# Engineering a nanobody against a GIY-YIG nuclease family protein

The target was a GIY-YIG nuclease family protein from Ramlibacter sp. WS9, possibly a single domain of it: MASVTPYWLYLLECEGGVYYAGIALDVEQRFFQHVFGLGAKFTRSRPPLRVLAAREYLSKGDALRAELRLKALPRSSKLGFFEVEAKTRLA

The starting binder was a nanobody (VHH): QVQLQESGGGLVQPGGSLRLSCAASGSSISGFDVGWYRQAPGKQRELVAAIRIDGSAQYADSVKGRFTISRDNAKNTVYLQMNSLKPEDTAVYYCTALVVSTLRVYWGQGTQVTVSS

All structures, gains, losses and neutral effects described here were computed, not measured. Residues are numbered sequentially along each chain, without an antibody numbering scheme.

## The binding site

The site centred on a target helix that displayed the hydrophobic residues Phe31, Phe32, Val35 and Phe36. The nanobody covered this patch with Asp33 from CDR1; Ala50, Arg52 and Gln58 from CDR2; Thr96 and Leu98 from CDR3; and framework residues Tyr37 and Leu47. Beside the helix, CDR3 residues Leu103 and Val105 formed backbone hydrogen bonds with a target strand, at Val51 and Leu49 respectively. Framework Arg45 made a salt bridge with target Glu15.

Each variant was built on the best design so far, called the template, and compared with it. All mutations were in the nanobody.

## Along the target helix

The first variant combined glutamine 58 to isoleucine with leucine 103 to methionine, and predicted affinity rose. Gln58 had rested against target Phe32 and hydrogen-bonded to the backbone of Phe36. Ile58 gave up that bond but kept Phe32 and reached target Leu38. Met103 preserved the backbone pairing and leucine's contacts with target Glu28, Phe31 and Val51, while adding Val27. Elsewhere, binder Tyr37 gained contact with target Phe36 and a hydrogen bond to the Gly37 backbone, and binder Leu98 met target Val35. Broader nonpolar coverage probably helped, although neither mutation could be credited alone. Both entered the template.

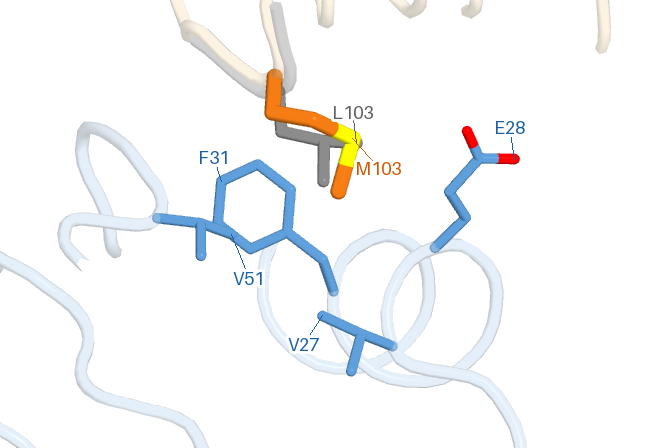
Leucine 103 to methionine, with the old side chain in gray, the new one in orange, and target Val27, Glu28, Phe31 and Val51 in blue. Here and below, any dashes link polar atoms that lie close in one sampled model; only those that persist from model to model count as bonds in the text.

Aspartate 33 to asparagine, together with leucine 98 to valine, produced a large predicted loss. In the template, Asp33 lay against target Phe32 and Phe36, and Leu98 spanned the whole hydrophobic patch. The variant could not be placed reliably on the target. The shorter valine may have left the patch underfilled, but its effect could not be separated from removal of the charge at position 33.

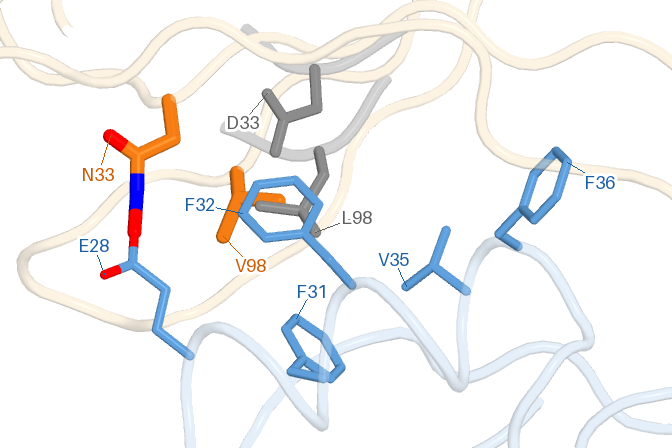
Leucine 98 to valine and aspartate 33 to asparagine, with target Glu28, Phe31, Phe32, Val35 and Phe36.

Arginine 52 to asparagine was expected to reduce affinity sharply. The arginine had lain against target Phe32, and no dependable complex emerged without it. Arginine can cover an aromatic ring with its long chain and flat, charged tip, and asparagine was perhaps too short to do the same.

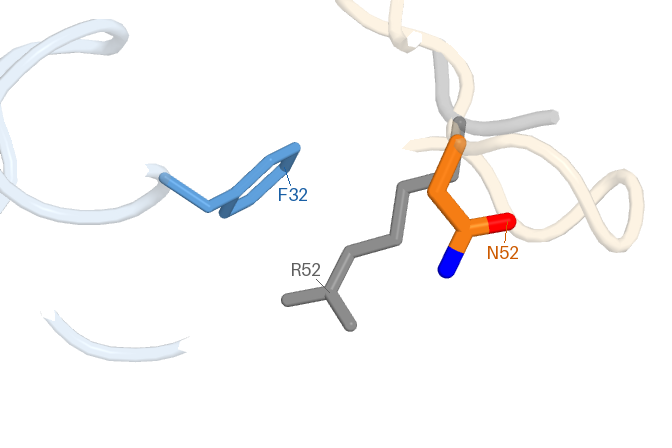
Arginine 52 to asparagine, beside target Phe32.

Leucine 98 to isoleucine was predicted to be advantageous. Ile98 touched the same target residues as leucine: Phe31, Phe32, Val35 and Phe36. Around it, binder Ala50 gained contact with target Phe32 and binder Val100 with target Glu28, while binder Asp33 lost touch with Phe36. Leucine and isoleucine have the same size but branch at different carbons, so the benefit probably came from shape. This variant became the template.

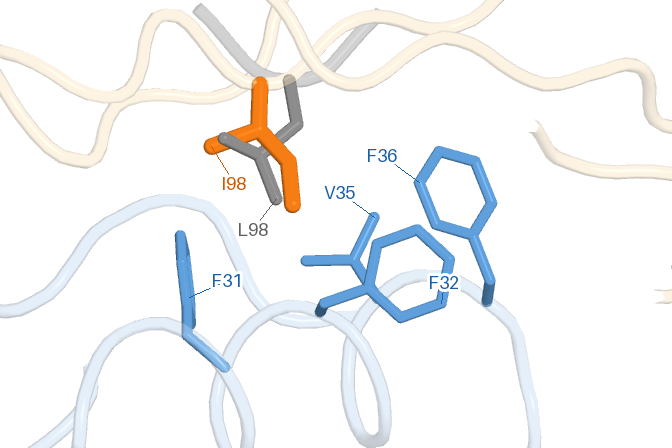
Leucine 98 to isoleucine, with target Phe31, Phe32, Val35 and Phe36.

## The target strand and the surroundings of Phe36

For arginine 104 to leucine, the predicted effect was strongly negative. Arg104, in CDR3, had packed against target Arg50 despite their shared positive charge. Leucine removed the apparent repulsion, yet left no convincing binding arrangement. The contacts did not explain this well, and the result showed that neighbouring like charges need not mark an easy improvement.

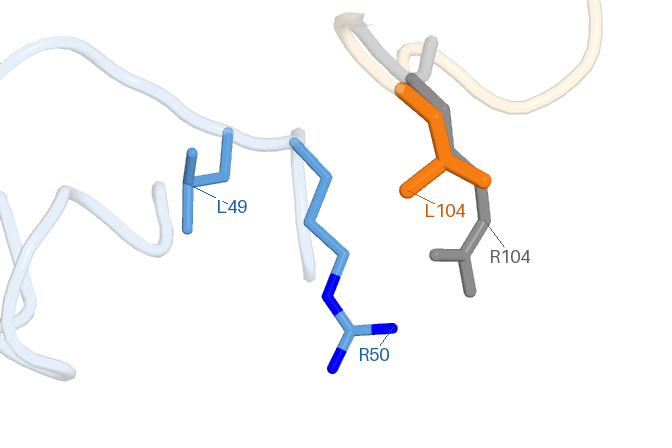
Arginine 104 to leucine, next to target Leu49 and Arg50.

Threonine 96 to phenylalanine made predicted affinity fall steeply. Thr96 had touched target Phe36 from the base of CDR3, whereas the variant's position on the target was uncertain. A space suited to threonine may have had no room for an aromatic ring.

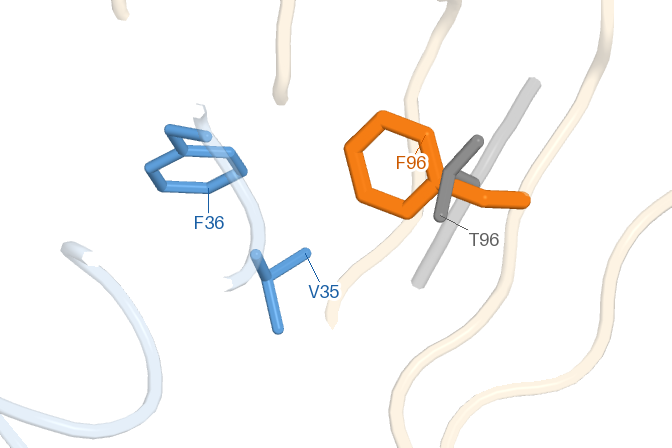
Threonine 96 to phenylalanine, near target Val35 and Phe36.

Threonine 96 to serine also gave a large predicted loss, again without a trustworthy complex. Serine retained the hydroxyl group but lacked the methyl group, which may have supported packing against target Phe36 or the local backbone conformation. With both a larger and a smaller residue disfavored, the position appeared to need threonine's particular shape.

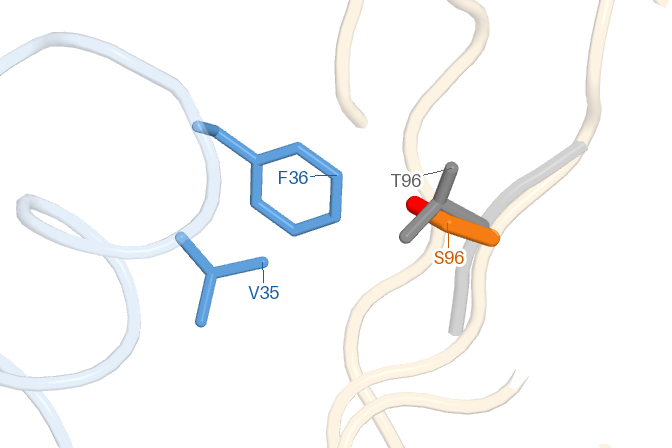
Threonine 96 to serine, superimposed on the template's pose, with target Val35 and Phe36.

Pairing arginine 52 to glutamate with valine 105 to glycine was predicted to be severely damaging. Arg52 had covered target Phe32, and Val105 had fitted among target Phe31, Val35 and Leu49. No reliable new contacts could be assigned. Glutamate reversed the charge beside an aromatic ring, while glycine removed a hydrophobic side chain and could have loosened the backbone paired with Leu49. Either might have caused the loss.

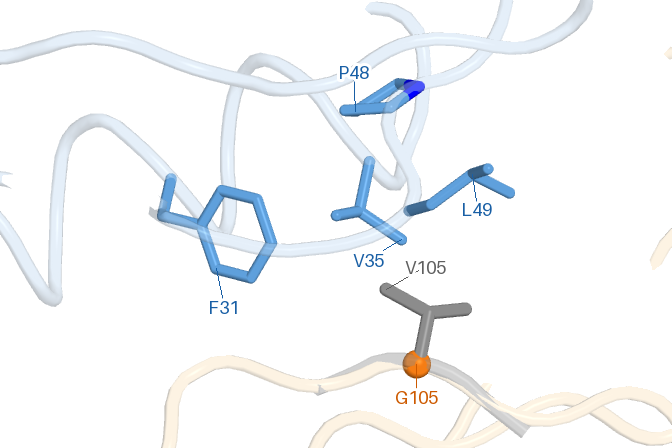
Valine 105 to glycine, overlaid on the template's pose, with target Phe31, Val35, Pro48 and Leu49.

Valine 105 to phenylalanine was expected to reduce affinity greatly. Valine had combined side-chain packing with a backbone hydrogen bond to target Leu49, and its replacement left the binding mode unresolved. The ring, although hydrophobic, was probably too bulky to fit while the two backbones remained paired.

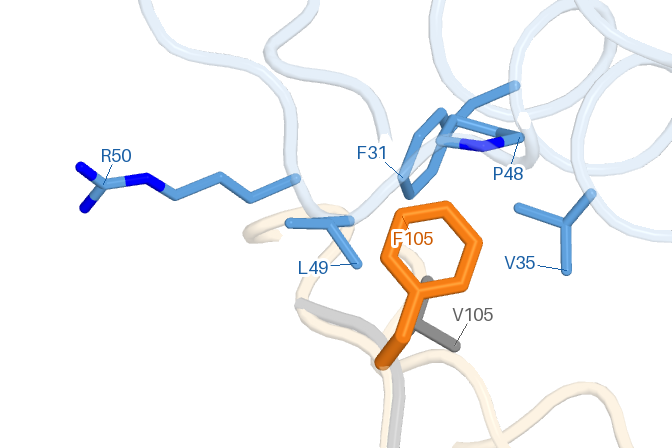
Valine 105 to phenylalanine, placed in the template's pose, with target Phe31, Val35, Pro48, Leu49 and Arg50.

Alanine 50 to valine brought a large predicted loss. The alanine methyl group had sat against target Phe32 and Phe36, and the variant found no well-defined position. The added branches may have held the nanobody away from these rings.

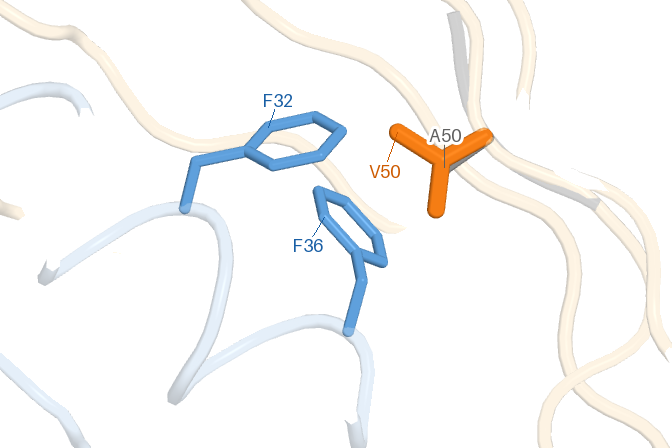
Alanine 50 to valine, superimposed on the template's pose, with target Phe32 and Phe36.

With valine 34 to asparagine, predicted affinity fell far below that of the template. Val34, in CDR1, had only grazed target Phe36, so direct contact hardly explained why the modelled complex became unreliable. This position usually points into the core of an antibody domain, where a polar amide could have disturbed the support for neighbouring interface residues.

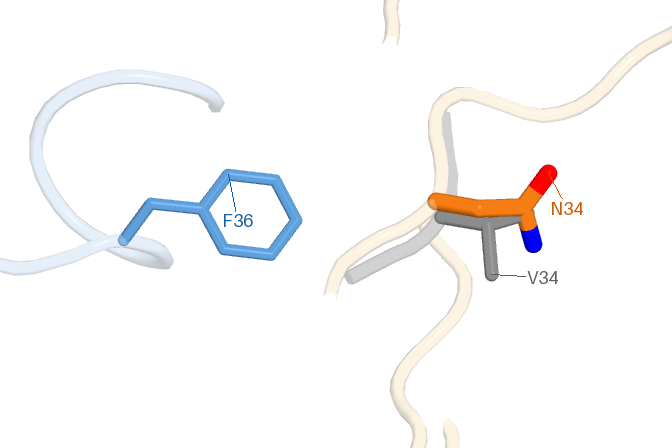
Valine 34 to asparagine, shown with target Phe36.

## The borders of the hydrophobic patch

Aspartate 33 to histidine gave a predicted gain. Asp33 had contacted only target Phe32 in this template. His33 kept that contact and added a hydrogen bond to target Glu28. The imidazole ring plausibly suited both neighbours, offering a flat surface to the phenylalanine and a hydrogen bond donor to the glutamate, in place of a negative charge. The mutation was carried forward.

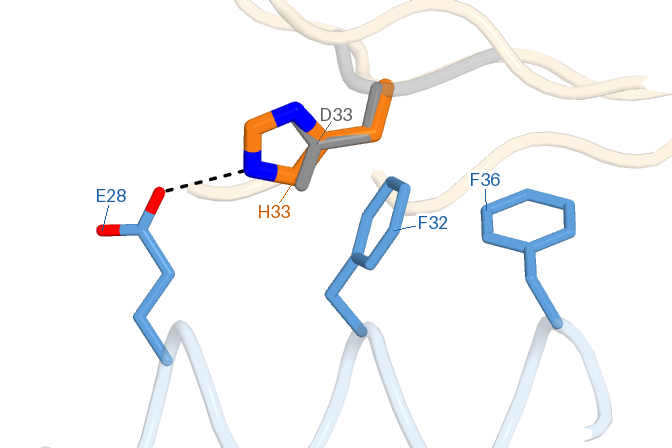
Aspartate 33 to histidine, with target Glu28, Phe32 and Phe36.

Isoleucine 58 to valine was predicted to be tolerated, with essentially no change in affinity. The shorter side chain still met target Phe32 but no longer reached Leu38, which suggested that the Leu38 contact contributed little. The template retained isoleucine.

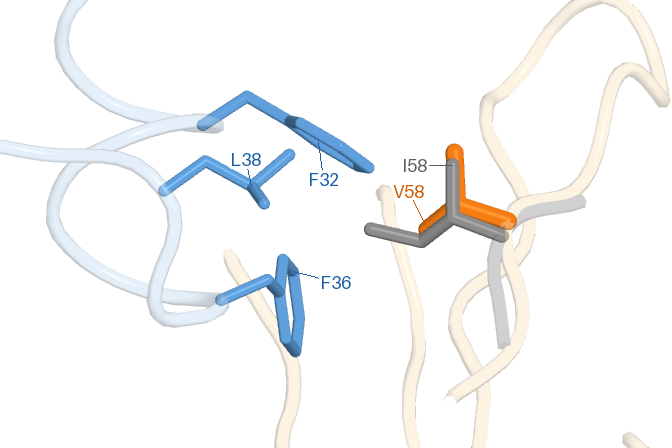
Isoleucine 58 to valine, with target Phe32, Phe36 and Leu38.

Arginine 52 to threonine, combined with arginine 104 to tyrosine, had a strongly negative predicted effect. Thr52 still touched target Phe32, and Tyr104 kept the packing against target Arg50 while adding a hydrogen bond to it. Along the helix, however, binder His33 lost its bond to target Glu28, and binder Ala50 and Met103 lost contact with target Phe32 and Val27 respectively. Reasonable contacts at the mutated positions thus seemed to come at the expense of the wider fit.

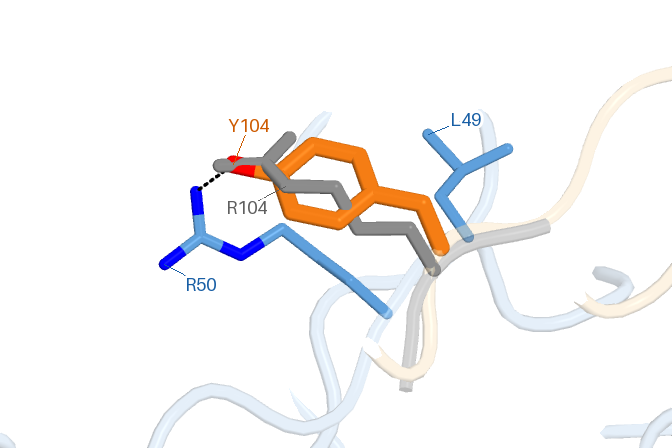
Arginine 104 to tyrosine, beside target Leu49 and Arg50.

Histidine 33 to valine was predicted to be highly damaging. Histidine had engaged both Glu28 and Phe32 of the target, whereas the variant yielded no credible complex. Valine had neither a side-chain donor nor a flat ring, so hydrophobicity alone appeared insufficient here.

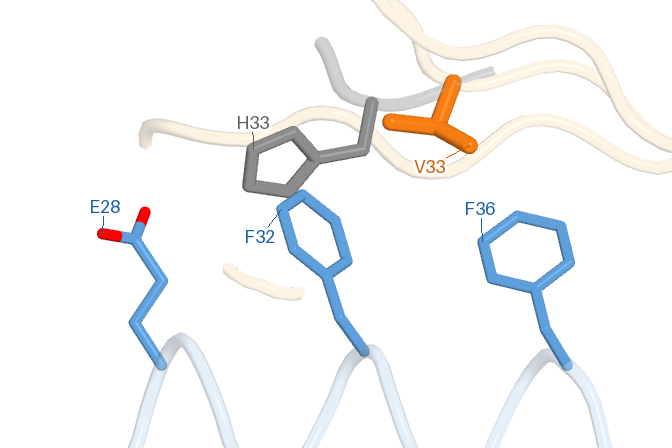
Histidine 33 to valine, with target Glu28, Phe32 and Phe36.

Arginine 104 to tyrosine, made alone, lowered predicted affinity. Tyrosine again packed against target Arg50 and replaced the like-charge pairing with a hydrogen bond, so the contacts offered no clear reason for the loss. It was less damaging than leucine had been in an earlier template, perhaps because the position preferred a long side chain with a polar end. The loss was also smaller than when Thr52 accompanied it, which implicated the mutation at position 52 in the additional damage.

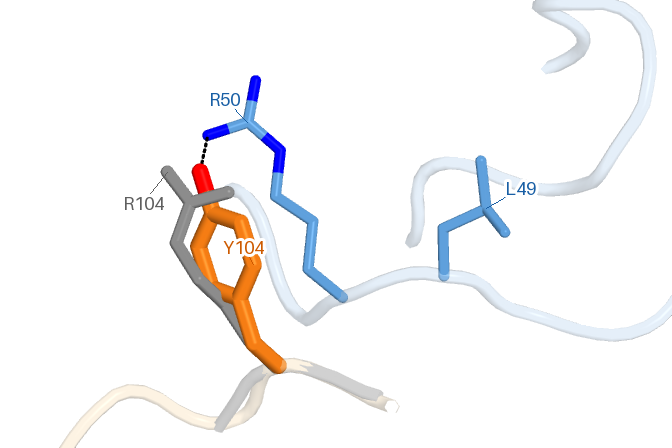
Arginine 104 to tyrosine as a single mutation, with target Leu49 and Arg50.

Valine 34 to tyrosine with valine 99 to glutamate resulted in a predicted loss. Position 34 remained only marginally in contact with target Phe36, and CDR3 position 99 had no consistent target partner before or after. Binder Ile58, however, lost its contact with target Phe32. An indirect change in the nanobody's shape was a possible cause, but it could not be assigned to either mutation.

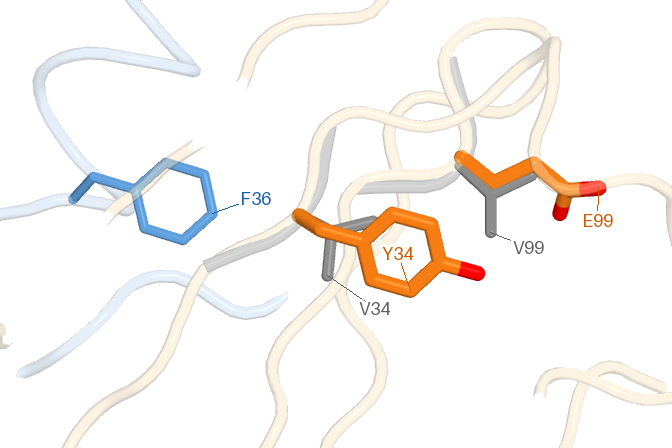
Valine 34 to tyrosine and valine 99 to glutamate, with target Phe36.

When histidine 33 to phenylalanine was combined with valine 100 to leucine, predicted affinity fell sharply. His33 had hydrogen-bonded to target Glu28 and touched Phe32, while Val100 had rested against Glu28. The variant's placement was too uncertain to interpret. Phenylalanine could not supply the hydrogen bond, and leucine may have crowded the glutamate, but their separate effects were unknown.

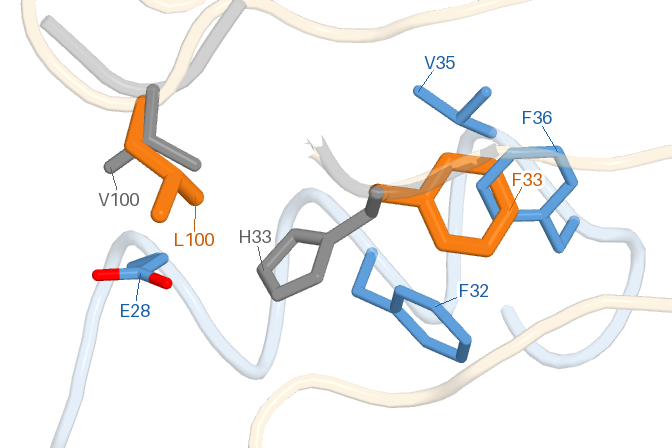
Histidine 33 to phenylalanine and valine 100 to leucine, overlaid on the template's pose, with target Glu28, Phe32, Val35 and Phe36.

Valine 105 to phenylalanine, now in the template containing His33, again gave a large predicted loss. Valine's fit against target Phe31, Val35 and Leu49 gave way to an ill-defined complex. The same outcome in both backgrounds supported the inference that space at this position was limited.

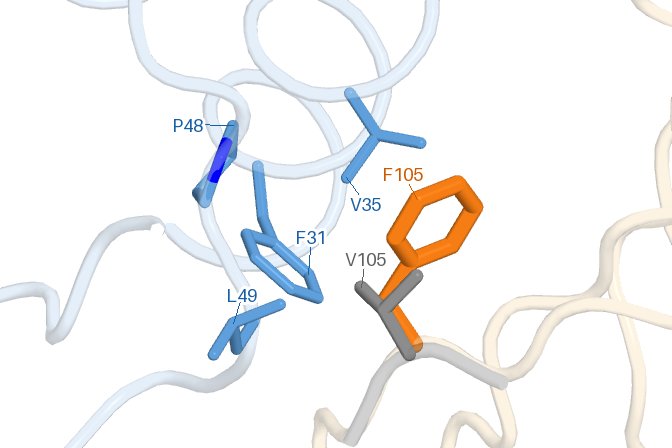
Valine 105 to phenylalanine, with target Phe31, Val35, Pro48 and Leu49.

## The interface as a whole

The best design carried four mutations: glutamine 58 to isoleucine, leucine 103 to methionine, leucine 98 to isoleucine and aspartate 33 to histidine. Together they gave a large predicted gain over the starting nanobody, with an interface modelled at moderate confidence.

Its sequence was: QVQLQESGGGLVQPGGSLRLSCAASGSSISGFHVGWYRQAPGKQRELVAAIRIDGSAIYADSVKGRFTISRDNAKNTVYLQMNSLKPEDTAVYYCTAIVVSTMRVYWGQGTQVTVSS

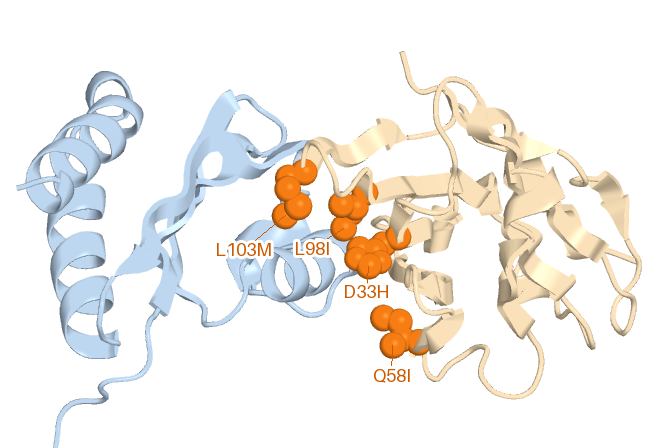
The final complex, with the target in pale blue, the nanobody in pale orange, and side chains that differ from the starting design as orange spheres.

The predictions favored a binder that fitted closely around target Phe31, Phe32, Val35 and Phe36. That fit was best served by isoleucine at binder position 98, a small alanine at 50, threonine at 96 and a long arginine at 52. Along the target strand, the preferred design kept the backbone pairing of Met103 and the compact Val105, with Arg104 between them despite the nearby target Arg50. At the borders, the predictions favored histidine at 33, able both to pack and to hydrogen-bond with target Glu28, and accepted either isoleucine or valine at 58. Framework Tyr37, Arg45 and Leu47 also made contacts, but were never varied.

The predictions argued against adding bulk at binder positions 50, 96 and 105, trimming Thr96, shortening Arg52, exchanging Arg104 for leucine or tyrosine, placing a purely hydrophobic residue at 33, or putting asparagine at 34. Although the site was largely hydrophobic, predicted affinity appeared to depend more on matching its shape than on adding nonpolar surface.